Target, methionine--tRNA ligase: MMDNITFEDFQKMDLRVAEIISCEDVEGADKLYKLTIDVGEVRTIVAGIKQFYKKEALVGKKIVVVANLEPRKIRGIMSHGMLLAASNDSHTSVVLLTLDKDIASGSRIS

Starting antibody Fv, numbered sequentially along each chain: VH: EVQLQQSGPELVKPGASVKMSCKASGYTFTYLKMHWVKQKPGQGLEWIGYINPKNGNTKYNEKFKGKATLTSDKSSSTAYMELSSLTSEDSAVYYCARANSMDYWGQGTLVTVSA VL: DIVMTQSPATLSVTPGDRVSLSCRASQSIDVFVHWYRQKSHESPRLLIKYLHIRQSGIPSRFSGSGSGSDFTLSINSVEPEDVGVYYCQNVESLPHTFGSGTKLEIK

Every structure and binding effect described here was predicted by computation, and none was measured.

## Step 1

The first swap was H:Y31D (H: and L: mark the heavy and light chains; target residues have no prefix). The tyrosine had rested against S107 and R108. The swap made for a better predicted binder and set the new baseline. The aspartate formed a salt bridge with R16, suggesting that pairing with this basic patch was worth more than aromatic packing.

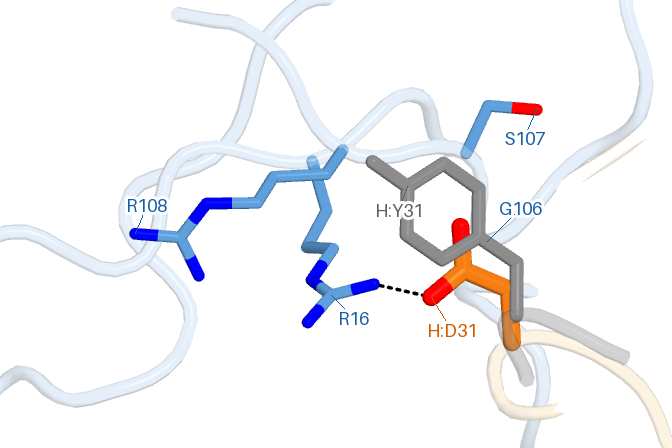
H:Y31D beside R16, G106, S107 and R108, with the old side chain gray, the new one orange and target residues blue. Throughout, dashed lines are the polar contacts of just the one model drawn; the text counts only contacts that most of the models share.

## Step 2

This step combined L:V31T, L:K49Y and L:I53H. L:V31 had grazed I21, L:K49 had paired with E19 near the like-charged K62, and L:I53 had lain against E19, V59 and G60. According to the prediction, the variant held the target far less well, and it was dropped. No reliable pose emerged. Removing both a salt bridge and hydrophobic packing was a plausible cause.

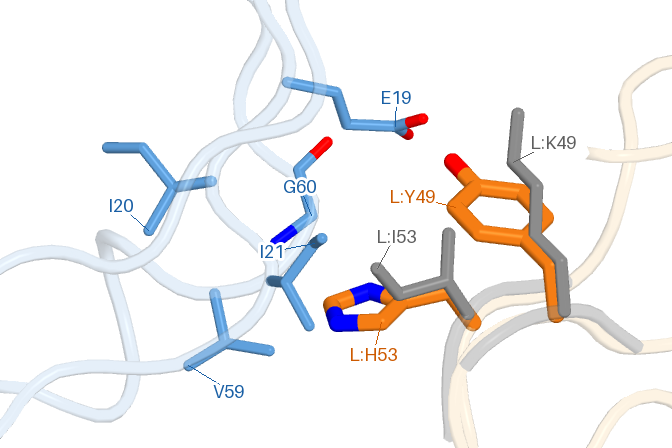
L:I53H and L:K49Y, overlaid on the baseline pose, with E19, I20, I21, V59 and G60.

## Step 3

H:D31K, L:Y50S and L:S56L went in together. H:D31 had paired with R16, L:Y50 had packed against I21 and D38 and hydrogen-bonded to the latter, and L:S56 had touched D102. Predicted effect: strongly unfavorable for binding, baseline unchanged. The binder could not be placed with confidence. Lysine may have repelled R16, and serine was probably too small to replace the ring.

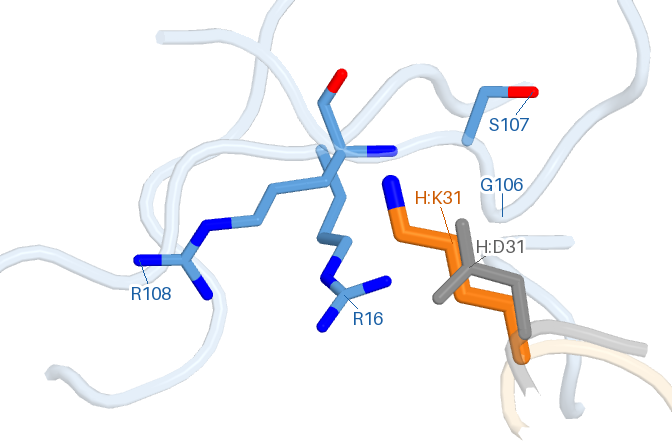
H:D31K, overlaid on the baseline pose, with R16, G106, S107 and R108.

## Step 4

The swaps were H:N100L and L:K49S. The asparagine had hydrogen-bonded to D38 and the G40 backbone, while the lysine had paired with E19. With both swaps, the binder was expected to bind far less avidly, so neither was kept. The pose was uncertain, perhaps because polar anchors had been removed from both chains at once.

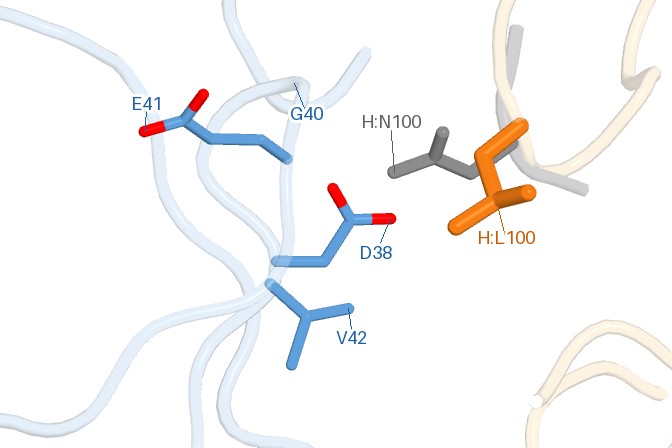
H:N100L with D38, G40, E41 and V42.

## Step 5

Next came H:N52D, H:N100T and L:H52Q. Of the old residues, only H:N100 had made steady contacts, with D38 and G40. The model said the trio strengthened the interface, and all three entered the baseline. L:Q52 now packed against V59, H:T100 only brushed G40, and H:D52 found no lasting partner. The new packing may have offset the lost hydrogen bonds, but no single swap could be credited.

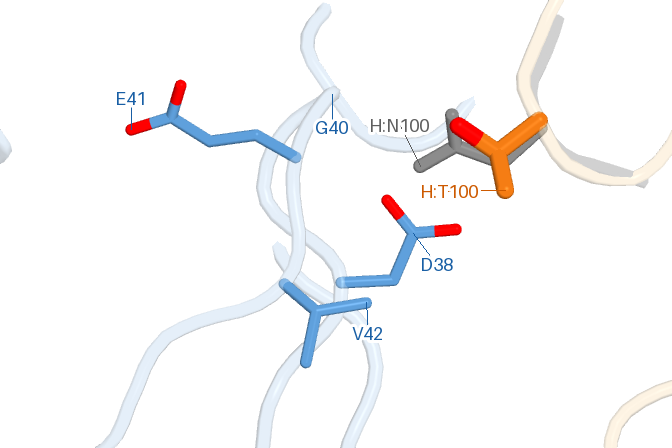
H:N100T with D38, G40, E41 and V42.

## Step 6

L:F32Y added a hydroxyl to a ring that had sat against V42. The resulting complex was predicted to be far less stable, and phenylalanine stayed. The tyrosine only skimmed T36 and V42. Its extra length and polarity probably kept the ring from settling onto the hydrophobic valine.

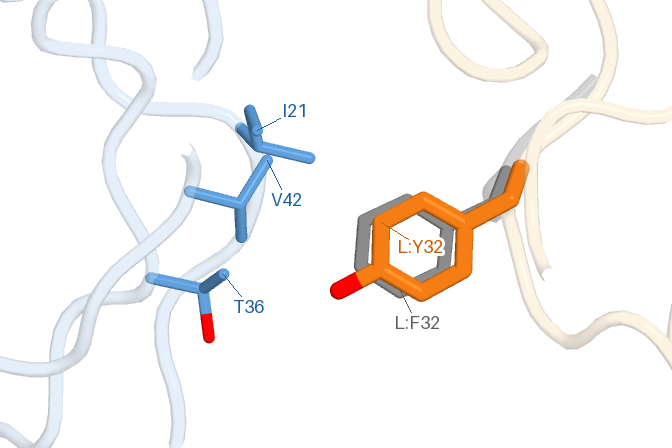
L:F32Y with I21, T36 and V42.

## Step 7

H:D31A and L:V31A shortened two side chains. The aspartate had engaged R16 and the R108 backbone; the valine had grazed I21. The pair made for a much worse predicted binder and was discarded. There was no dependable pose to inspect, but the aspartate's polar contacts seemed the greater loss.

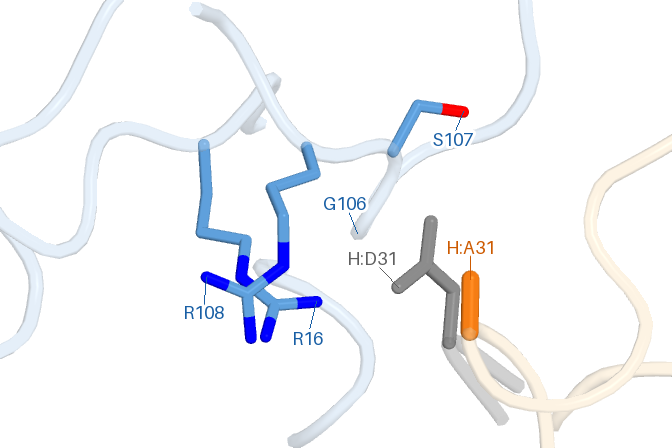
H:D31A with R16, G106, S107 and R108.

## Step 8

This step joined H:L32G, H:D103N and L:Y50E. H:L32 had brushed A104, S105 and G106, H:D103 had brushed A104, and L:Y50 had held I21 and D38. The prediction had the variant holding the target far worse, so the baseline stood. Its placement was unresolved. Glutamate beside the acidic D38 was a likely liability, and glycine may have loosened the heavy-chain loop.

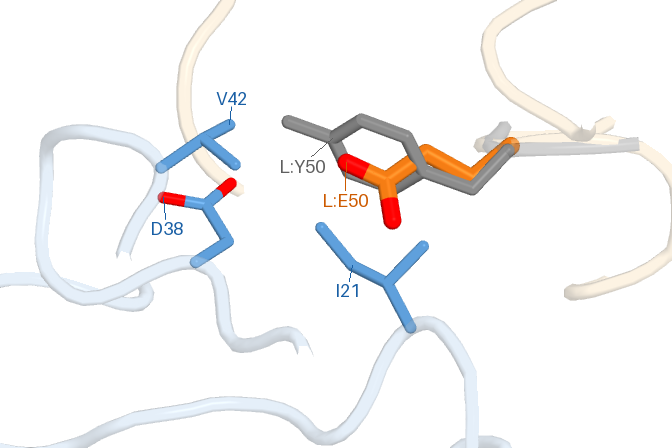
L:Y50E, overlaid on the baseline pose, with I21, D38 and V42.

## Step 9

H:D31Y, H:K33D and L:Q52K were tried together. H:D31 had engaged R16 and R108, H:K33 had hydrogen-bonded to the G40 backbone, and L:Q52 had rested on V59. Computed effect: strongly unfavorable for binding, swaps dropped. No trustworthy pose resulted. The reversion presumably undid the gain from step 1, and the new aspartate may have been repelled by E41.

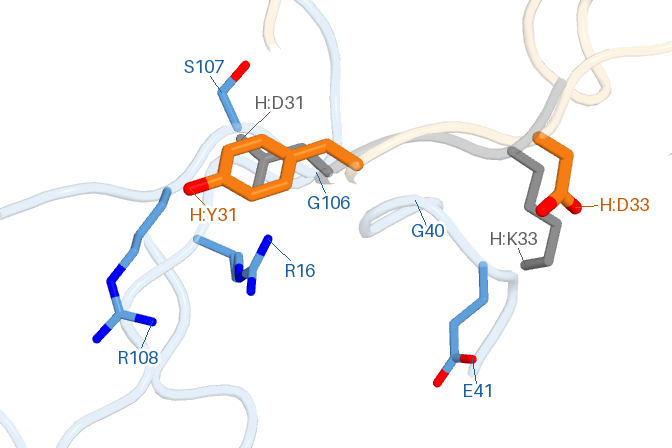
H:D31Y and H:K33D with R16, G40, E41, G106, S107 and R108.

## Step 10

The swaps were H:D31E, H:L32Q and L:F32S. H:D31 had held R16 and R108, H:L32 had skimmed A104 through G106, and L:F32 had covered V42. The modelled variant bound much less avidly and was set aside.

H:E31 kept the salt bridge and H:Q32 hydrogen-bonded to the S105 backbone, but L:S32 made no steady contact. L:Y50 also let go of D38, and L:S56 lost its hydrogen bond to D102. Removing the phenyl ring may have unseated the light chain.

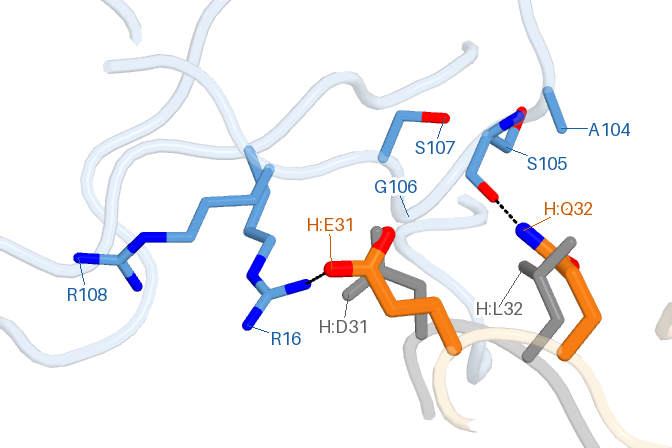
H:D31E and H:L32Q with R16 and A104 through R108.

## Step 11

L:L51M and L:Q55H changed two CDR-L2 residues that had lacked steady target contacts. In the model they strengthened the interface, and both joined the baseline. Neither new residue engaged the target consistently, so contacts did not explain the gain. An indirect effect on loop shape was possible.

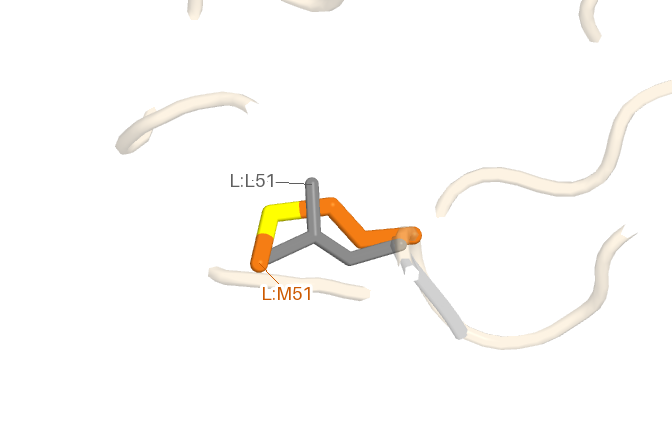
L:L51M, with no target residue near enough to draw.

## Step 12

H:K33R replaced a lysine that by now only grazed G40 and E41. The complex was predicted to be about as stable as before, and the baseline kept lysine. Arginine made the same faint contacts, while H:L32 gained packing against G106. Either long, positive side chain apparently served here.

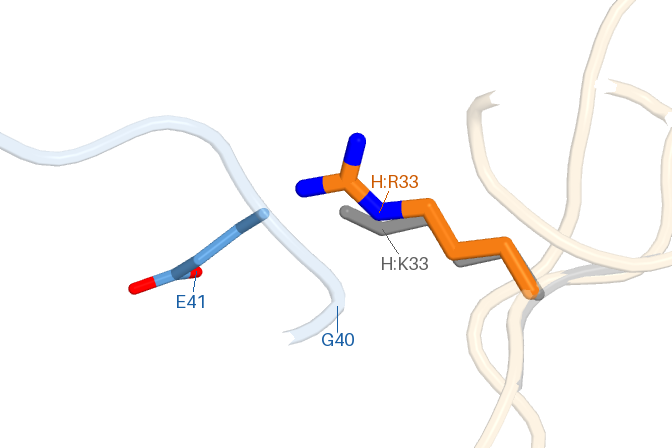
H:K33R with G40 and E41.

## Step 13

This step combined H:L32N, H:K33S and L:F32L. H:L32 had leaned on A104, H:K33 had grazed G40 and E41, and L:F32 had covered V42. Together the swaps made for a far worse predicted binder and were not kept.

H:N32 merely brushed G40 and S105, H:S33 had no steady partner, and L:L32 skimmed I21. The H:D31 bond to R108 and L:S56 packing against D102 disappeared. L:Y50 reached V42 and L:I53 reached E19 and I21, apparently too little to replace the lost packing.

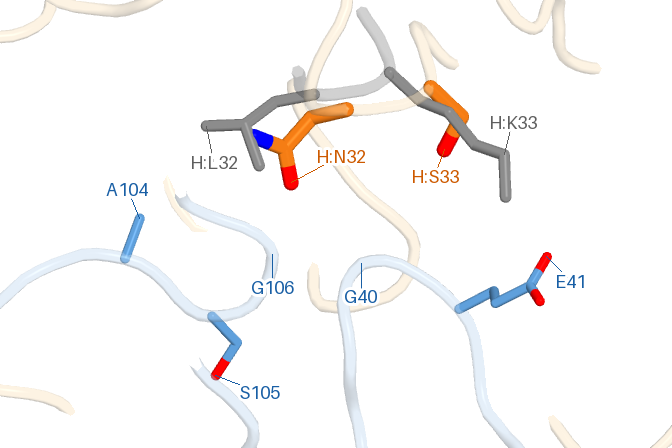
H:L32N and H:K33S with G40, E41, A104, S105 and G106.

## Step 14

H:D31S and L:Y50L altered the aspartate that had held R16 and R108 and the tyrosine that had held I21 and D38. According to the prediction, the binder's grip became far poorer, and the baseline remained. No convincing pose was found. Serine lacks the charge for R16 and leucine cannot hydrogen-bond to D38, so either could have contributed.

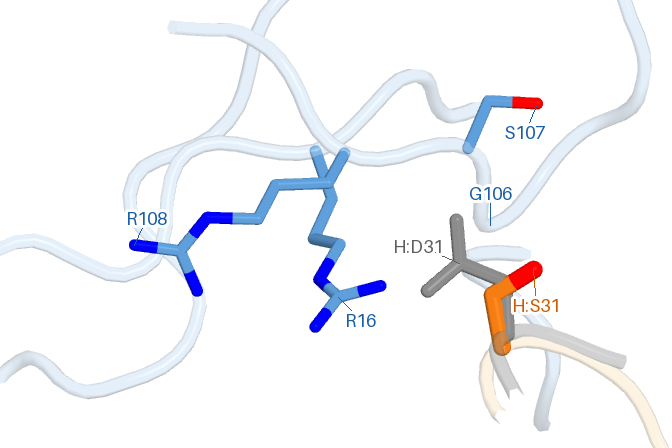
H:D31S, overlaid on the baseline pose, with R16, G106, S107 and R108.

## Step 15

Next were H:T100N, H:D103Y and L:K49R. H:T100 had hydrogen-bonded to the G40 backbone, H:D103 had grazed A104, and L:K49 had paired with E19 near K62. Predicted effect: unfavorable for binding, baseline unchanged.

H:N100 kept the G40 bond, and L:R49 paired with and packed against E19, still near K62. H:Y103 hydrogen-bonded to K62 and lay against A104, which H:L32 no longer did. H:D31 traded its R108 backbone bond for a salt bridge to that residue, and L:I53 picked up E19. These contacts did not clearly explain the decline, though the tyrosine may have displaced H:L32.

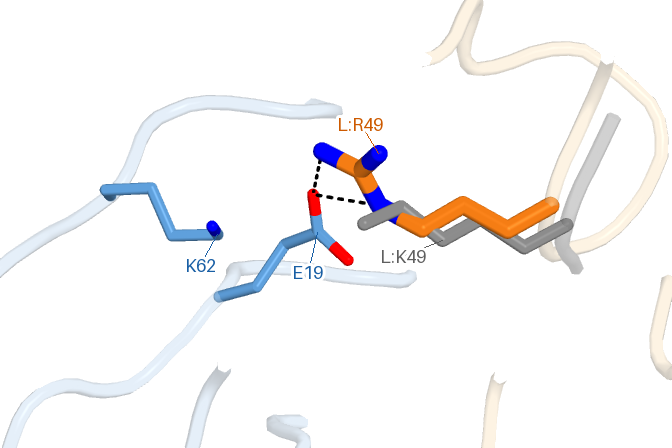
L:K49R with E19 and K62.

## Step 16

H:D31E, this time alone, lengthened the acid that had engaged R16 and the R108 backbone. With it, the binder was expected to bind less avidly, so aspartate stayed. Glutamate preserved the salt bridge but missed the backbone bond, and H:L32 came away from A104. The shorter acid probably had the reach to satisfy both partners.

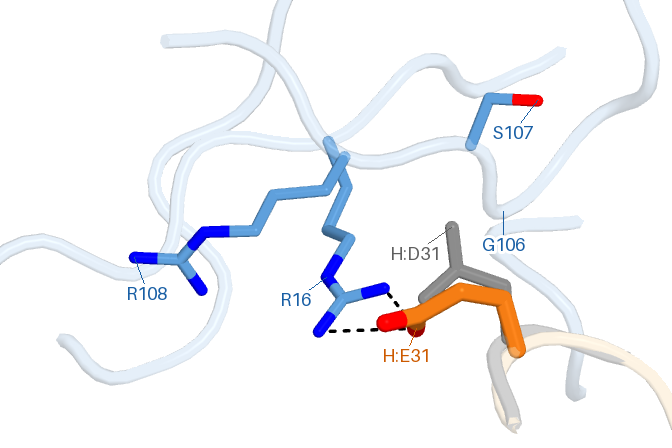
H:D31E with R16, G106, S107 and R108.

## Step 17

L:V31L and L:S56L introduced two leucines. The valine had grazed I21, and the serine had touched and hydrogen-bonded to D102. The model said the pair weakened the interface, and it was dropped. L:L31 packed against I21 and H:L32 gained G106, but L:L56 met D102 without a hydrogen bond. A nonpolar group against that carboxylate likely cost more than the added packing returned.

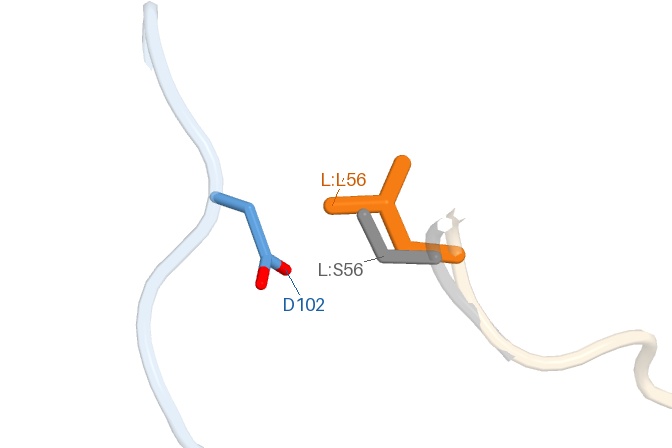
L:S56L with D102.

## The final design

The best design came from step 11 and carried H:Y31D, H:N52D, H:N100T, L:L51M, L:H52Q and L:Q55H. It was predicted to bind far better than the starting Fv, through a confidently modelled interface.

Final sequence: VH: EVQLQQSGPELVKPGASVKMSCKASGYTFTDLKMHWVKQKPGQGLEWIGYIDPKNGNTKYNEKFKGKATLTSDKSSSTAYMELSSLTSEDSAVYYCARATSMDYWGQGTLVTVSA VL: DIVMTQSPATLSVTPGDRVSLSCRASQSIDVFVHWYRQKSHESPRLLIKYMQIRHSGIPSRFSGSGSGSDFTLSINSVEPEDVGVYYCQNVESLPHTFGSGTKLEIK

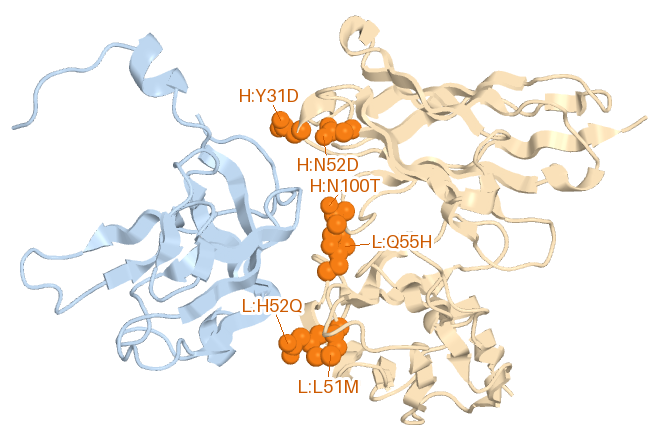
The whole final complex, with the target pale blue, the binder pale orange and side chains that differ from the start as orange spheres.

On the heavy chain, the predictions favored a short acid, H:D31, to engage both R16 and the R108 backbone; this was the only gain traced to a single swap. Hydrophobic H:L32 sat against A104, and small, polar H:T100 bonded to the G40 backbone. H:K33 tolerated arginine.

On the light chain, they favored an unsubstituted phenyl ring, L:F32, against V42. The other preferences rested on combined swaps and were less certain: positive L:K49 for E19, the ring and hydroxyl of L:Y50 for I21 and D38, L:Q52 and L:I53 packing around V59, and the small hydrogen-bond donor L:S56 for D102.

The predictions argued against lengthening or neutralizing H:D31, shrinking or hydroxylating L:F32, and replacing the polar partners of D38 and D102 with leucine. Added contacts did not help the variants that gave up existing hydrogen bonds and packing around R108 and A104.